# Nanobody replacements against ribosomal protein uS17

Target, small ribosomal subunit protein uS17 from Hamiltonella defensa subsp. Acyrthosiphon pisum: MNNNTRTLQCRVISNKMQKSAVVAFERFVKHSIYGKFIRRTTKLHIHDENNECNVGDIVSIRECRPISKTKAWTFVGVIKKALT

Starting nanobody, numbered sequentially: DVQLVESGGGLVQPGGSLRLSCAASGRTFSDNAHGWFRQAPGKAREFVVAITSSGRIDDAVSLEGRFTISRDNAKNTVYLQINSLRPEDTAVYYCASAYDDTDSDGNYEYIIFYWGQGTLVTVSS

The two are predicted to dock like this:
């Protein structure tokens, strides 16, 4: 049932706009030729209806229907507050 | 809420061995990839070893095969066997769960969706 809605653990980078945040999550890519792993950071714009994201927080997000052309993920909850 | 809980860390002498455990809560365990990462003081978190959703193992070549991952889907648990421990292996070891697949360029990728809290391994005489 819920496996159709993926979740991610992300760090909040920016909360400069109302009901929006920019977050980052990590990907590790195995280079097909060399076999080494490359760390990539991907940024996403997410919907944050109640403006709960603060810069530096570790948050959970989930996929949703696009709220705008750049926002297809929404805030779920805070996993770890910044400065702690 | 899905969580990963590492255990088994501690103080060991050089040349020793440890087995770390990572217990997962929730129902995403058997469909996903799992891996171990470590972070030494003052350094970035680095990849150690992973097991893909299909059971294939990827390891860091620089670690010379001293780190072995295994998975017990019935117990929702991932293990890390660390052999021939060296002082430079001192770090906080993190378990992670990931979605995994081949990307559009043909490279295999892991998208981390949960990190554990970490367990400290100290290797000192």
């Amino acid at each position: 049932m819920n496996n159709n809605t993926r979740t991610l653990q992300c760090r909040v980078i920016s909360n400069k706009m109302q009901k929006s945040a920019v977050v980052a999550f990590e990907r590790f890519v195995k280079h097909s030729i060399y076999g080494k792993f490359i760390r990539r950071t991907t940024k996403l714009h997410i919907h944050d209806e109640n403006n709960e994201c603060n810069v530096g927080d570790i948050v959970s997000i989930r996929e949703c229907r696009p709220i705008s052309k750049t926002k297809a993920w929404t805030f779920v909850g805070v996993i770890k507050k910044a400065l702690t | 809420d899905v969580q990963l809980v590492e255990s088994g860390g501690g103080l060991v002498q050089p040349g020793g061995s440890l087995r770390l455990s990572c217990a997962a809560s929730g129902r995403t365990f058997s469909d996903n990839a799992h891996g171990w990462f470590r972070q030494a003081p003052g350094k970035a978190r680095e990849f150690v070893v992973a097991i893909t959703s299909s059971g294939r193992i990827d390891d860091a070549v620089s670690l010379e095969g001293r780190f072995t991952i295994s998975r017990d889907n019935a117990k929702n648990t991932v293990y890390l066997q660390i052999n021939s421990l060296r002082p430079e292996d001192t770090a906080v070891y993190y378990c992670a769960s990931a979605y995994d697949d081949t990307d559009s360029d043909g490279n295999y990728e892991y998208i981390i969706f949960y990190w554990g809290q970490g367990t400290l391994v100290t290797v000192s005489s």

All structures and outcomes were computed, not measured, by comparing predicted interfaces.

## E109I and F113L

The binder's CDR3 residue Glu109 formed a salt bridge with target Arg27, and Phe113 lay against target Leu8. Predicted affinity fell, and the mutant could not be placed reliably. Losing the charge pair may have mattered, but neither replacement was tested alone.

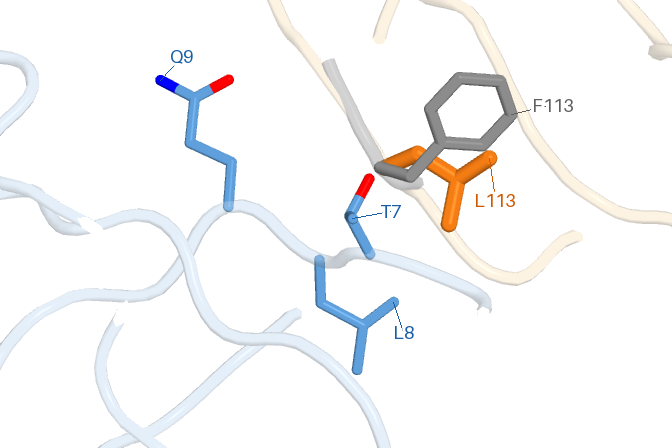
F113L overlaid on the earlier pose near target Thr7, Leu8 and Gln9, with the old side chain gray, the new orange and the target blue. In every panel, a dashed line is a polar contact in that particular model; the text goes by what most predictions agree on, which may be fewer bonds.

## G106Q and Y114S

In CDR3, Gly106 grazed target Ser32 and Tyr114 grazed target Gln9. The pair was predicted to be damaging. No dependable binding position emerged, which such faint contacts did not explain.

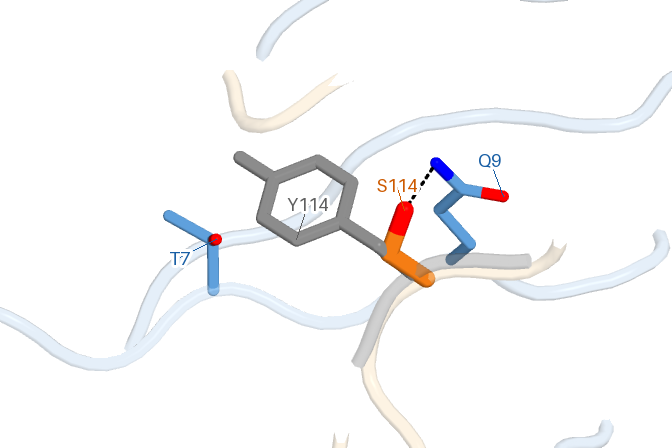
Y114S beside target Thr7 and Gln9.

## I111Y

Ile111 of CDR3 rested against target Phe25 and Arg27. With tyrosine, predicted affinity fell. Both contacts persisted and others appeared elsewhere, so the cause was unclear; the ring may have fitted less well than a compact branched chain.

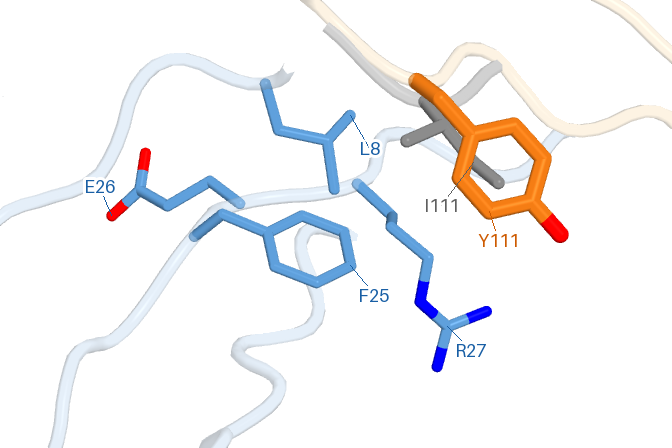
I111Y among target Leu8, Phe25, Glu26 and Arg27.

## Y99D and Y108N

CDR3's Tyr99 lay against target Arg6 and Leu8 and hydrogen-bonded to the Thr7 backbone, while Tyr108 made a backbone hydrogen bond with target Lys30. Predicted affinity dropped, leaving the mutant's placement uncertain. Two small polar side chains perhaps offered too little nonpolar surface.

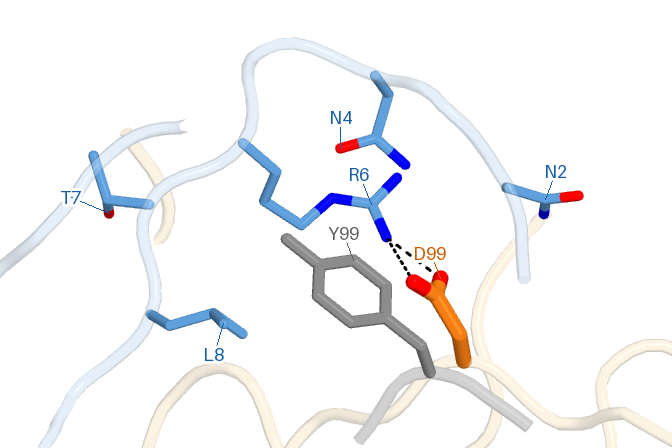
Y99D near target Arg6, Thr7 and Leu8.

## N32Y

Asn32 in CDR1 had no consistent contact with the target. The replacement was predicted to be tolerated, without benefit, and was not kept. Tyrosine made no lasting contact either.

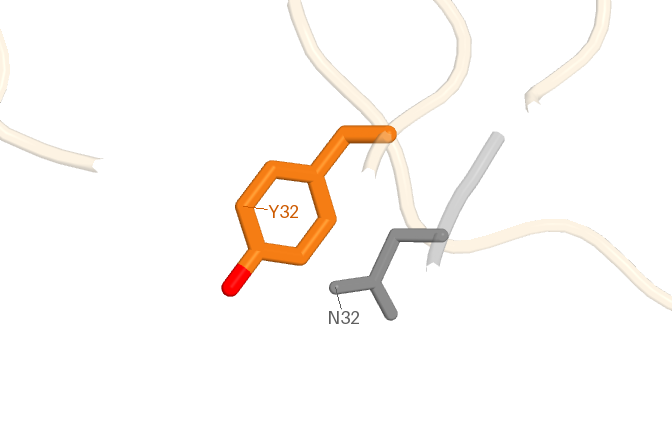
N32Y, with no target residue close enough to draw.

## D58Y

Asp58 in CDR2 touched target Phe37 and formed a salt bridge with target Lys30. Predicted affinity fell sharply. The mutant had no reliable docking position, plausibly because a bulky neutral ring had displaced a small acid beside the lysine.

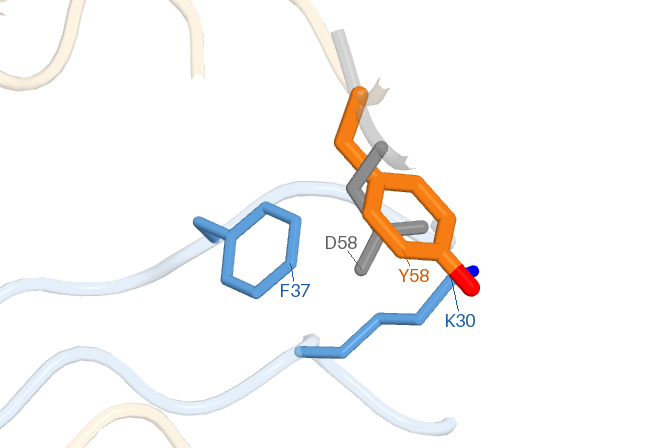
D58Y beside target Lys30 and Phe37.

## Y108M

The binder's Tyr108 held target Lys30 through its backbone. Methionine left predicted affinity about level and was not adopted. It preserved that bond and reached target Phe37, but binder Asp58 and Asn107 lost contacts, possibly cancelling the gain.

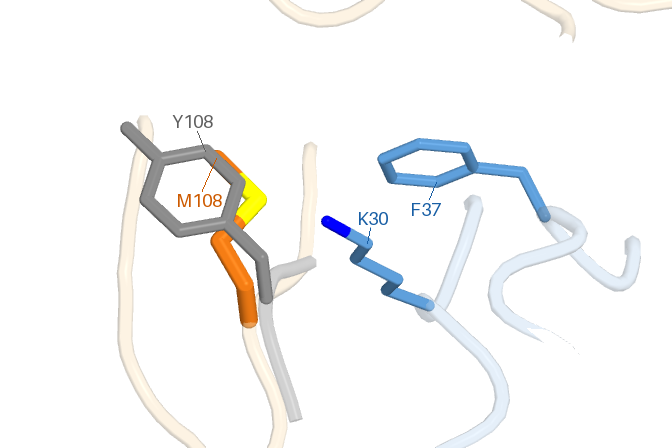
Y108M beside target Lys30 and Phe37.

## Y114R

The binder's Tyr114 only brushed target Gln9. Arginine was predicted to be tolerated, and the best design so far stayed unchanged. The new side chain skimmed target Gln9, Ser60 and Ile79, apparently too lightly to matter.

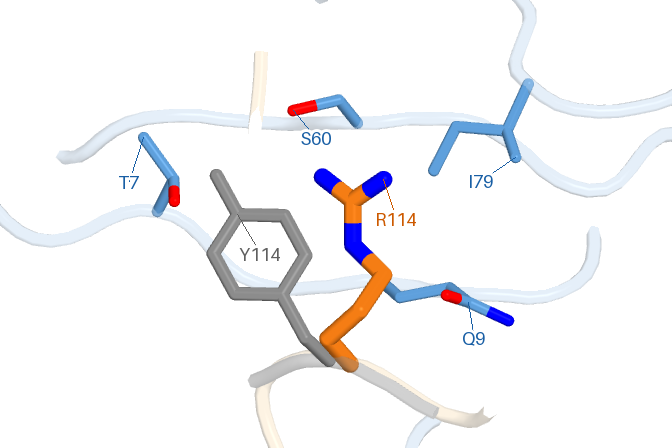
Y114R near target Thr7, Gln9, Ser60 and Ile79.

## Y99W and I112M

Binder Tyr99 contacted target Arg6, Thr7 and Leu8; Ile112 in CDR3 touched target Phe28 and shared a backbone bond with Glu26. Predicted affinity hardly moved, and neither replacement was kept. Tryptophan still covered Arg6 and Leu8 but lacked the Thr7 hydrogen bond, while methionine retained isoleucine's contacts and added packing against Glu26. Similar chemistry probably preserved the fit.

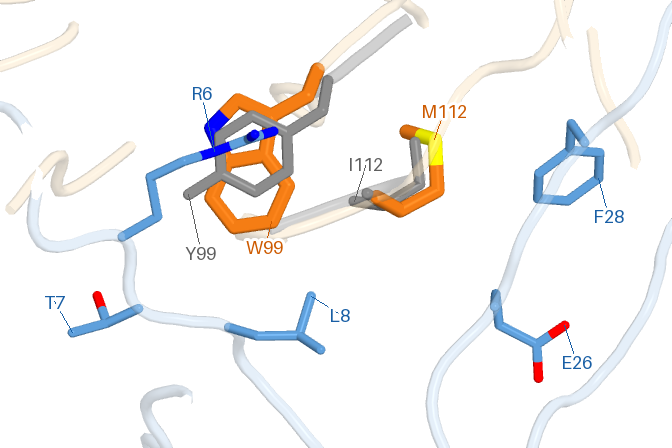
Y99W and I112M with target Arg6, Thr7, Leu8, Glu26 and Phe28.

## G106A

The binder's Gly106 lightly met target Ser32. Adding a methyl group was predicted to be damaging. Alanine made no stable contact, and neighboring Asn107 lost its contact with target Val29. Glycine may have allowed a loop shape that side chains disfavor, consistent with the G106Q mutant.

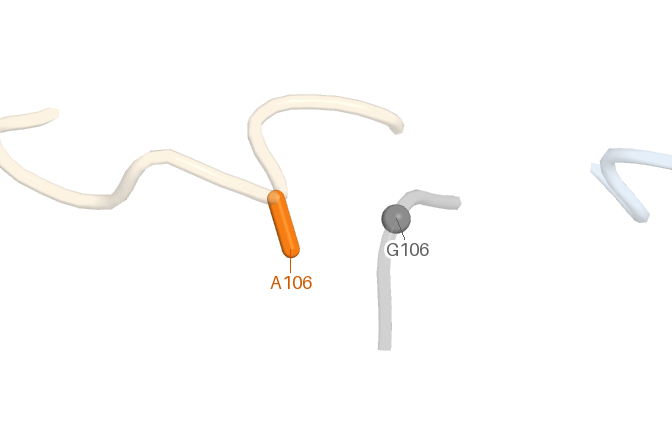
G106A, with no target residue within drawing range.

## D58T and Y110R

Binder Asp58 paired with target Lys30, and CDR3's Tyr110 shared a backbone bond with target Phe28; both touched target Phe37. A steep fall in predicted affinity followed, with no trustworthy placement. The mutant had given up both an acid and an aromatic ring, and either loss could have been responsible.

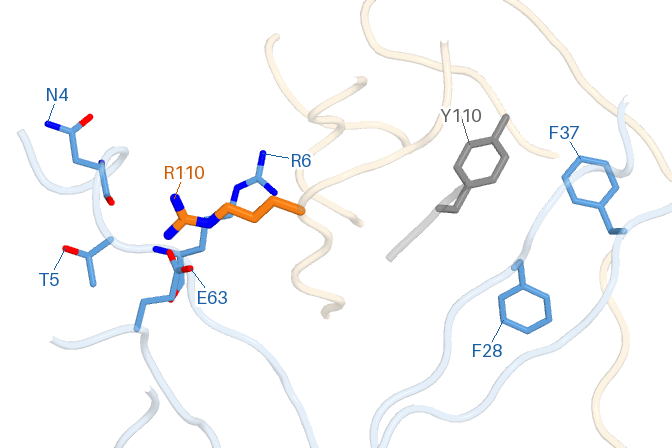
Y110R overlaid on the earlier pose, with target residues including Arg6, Phe28 and Phe37.

## Y108D and I111Y

Binder Tyr108 bonded to the backbone of target Lys30, and Ile111 leaned on target Phe25 and Arg27. Together the replacements lowered predicted affinity. Those contacts survived, but binder Phe113 lost its backbone bond with target Gln9. Since I111Y had been unfavorable alone, the aspartate's share remained unknown.

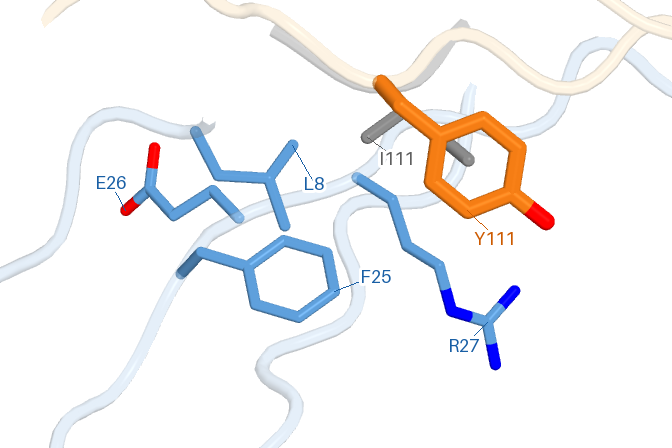
I111Y with target Leu8, Phe25, Glu26 and Arg27.

## Y110W

The binder's Tyr110 sat against target Phe37, its backbone bonded to Phe28. Tryptophan was predicted to be damaging, and the complex became uncertain. Aromatic character alone was evidently insufficient; the larger ring may not have fitted.

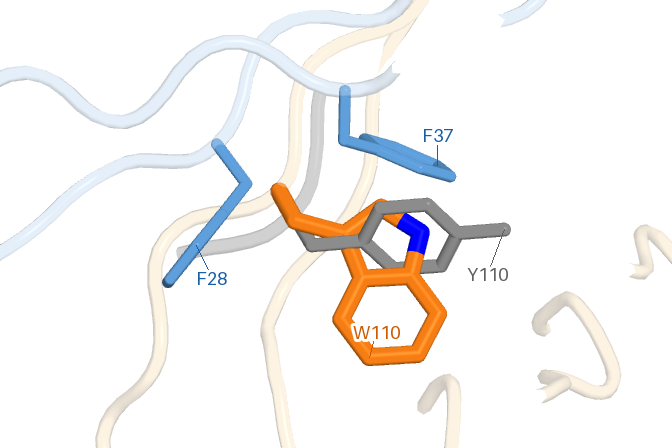
Y110W beside target Phe28 and Phe37.

## F113R

Binder Phe113 touched target Leu8 and made a backbone bond with Gln9. Predicted affinity rose, making this mutant the best design so far. Arginine kept the Gln9 bond and exchanged the Leu8 contact for hydrogen bonds to target Thr7, including its backbone. Binder Asp101 also gained a salt bridge with target Arg6. The site seemed to reward a long hydrogen-bond donor, which neither phenylalanine nor the earlier leucine supplied.

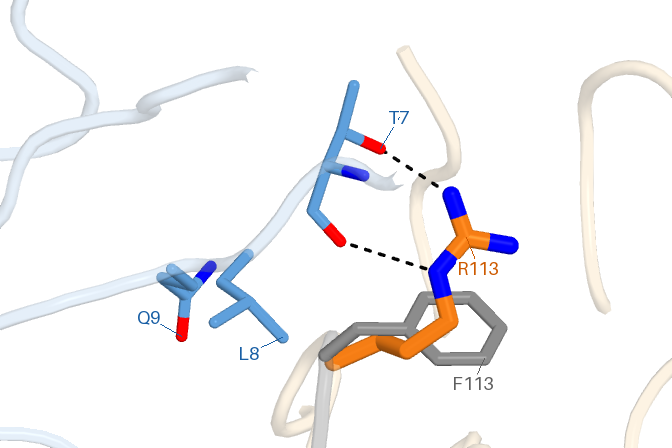
F113R beside target Thr7, Leu8 and Gln9.

## T102Y and Y108F

In the F113R design, CDR3's Thr102 had no persistent target contact, and Tyr108 bonded to the backbone of target Lys30. The pair was predicted to be advantageous and was carried forward. Tyr102 stayed out of steady contact, while Phe108 kept the bond and met target Phe37. Ring-to-ring packing was a plausible cause, though the replacements were not separated and methionine had reached Phe37 without benefit.

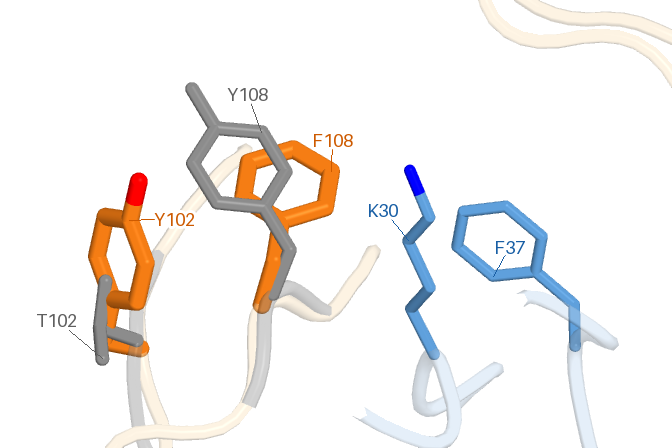
Y108F and T102Y, with target Lys30 and Phe37.

## Y99R and F108Y

In the best design so far, Tyr99 engaged target Arg6, Thr7 and Leu8, and Phe108 contacted target Lys30 and Phe37. Predicted affinity fell substantially. Arg99 found no lasting partner, and Tyr108 lost Phe37. The binder's Asp101 salt bridge and one Arg113 bond to target Thr7 also disappeared, although Asn107 regained contacts. Repulsion between Arg99 and target Arg6 may have contributed, but the two replacements' effects could not be separated.

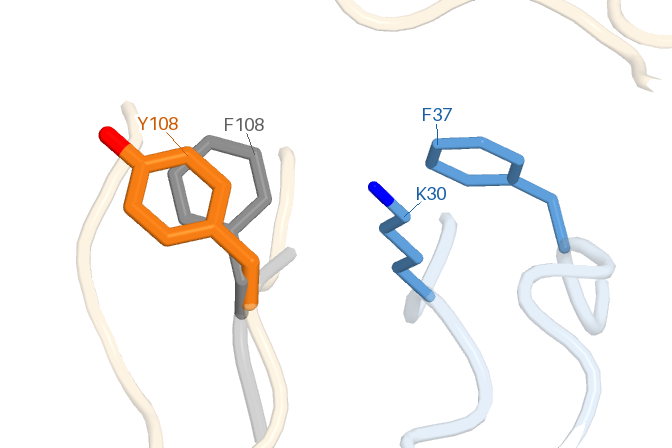
F108Y beside target Lys30 and Phe37.

## The final design

The best design overall carried T102Y, Y108F and F113R. Its predicted affinity was far above that of the starting nanobody, with moderate confidence in the modelled interface.

Final sequence: DVQLVESGGGLVQPGGSLRLSCAASGRTFSDNAHGWFRQAPGKAREFVVAITSSGRIDDAVSLEGRFTISRDNAKNTVYLQINSLRPEDTAVYYCASAYDDYDSDGNFEYIIRYWGQGTLVTVSS

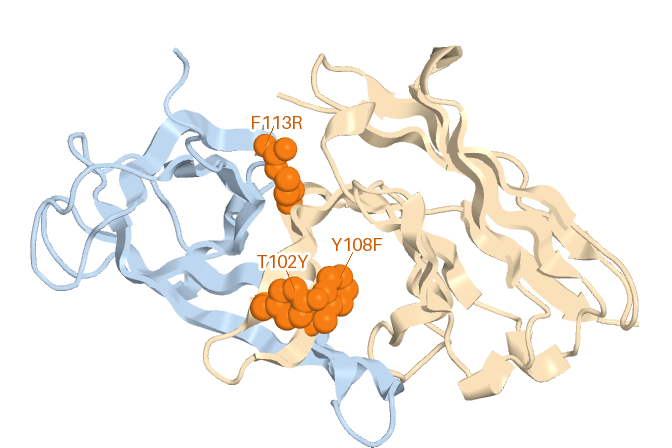
The final complex, with the target pale blue, the binder pale orange and the changed side chains as orange spheres.

## What the target wants

The predictions favored a CDR3 running along the target's strands, with binder positions 108, 110, 112 and 113 making backbone bonds to target Lys30, Phe28, Glu26 and Gln9, respectively. Framework Phe37, Phe47 and Trp115 of the binder, never varied, added aromatic contacts around target Phe28 and Phe37.

The clearest gain came from arginine at binder position 113, hydrogen-bonding to target Thr7. The favored design also had an aromatic at 99 against target Arg6 and Leu8, Phe108 and Tyr110 against target Phe37, and a compact hydrophobic Ile111 against target Phe25 and Arg27. Its acids Asp101 and Glu109 paired with target Arg6 and Arg27. Binder Asp58 appeared worth keeping, although its salt bridge with target Lys30 was absent from the final model.

The predictions argued against tyrosine at binder positions 58 and 111, tryptophan at 110, and replacing Gly106. Charged residues at 99 also fared poorly, though only in double mutants. Tyrosine at 32 and arginine at 114 were tolerated but brought no predicted gain.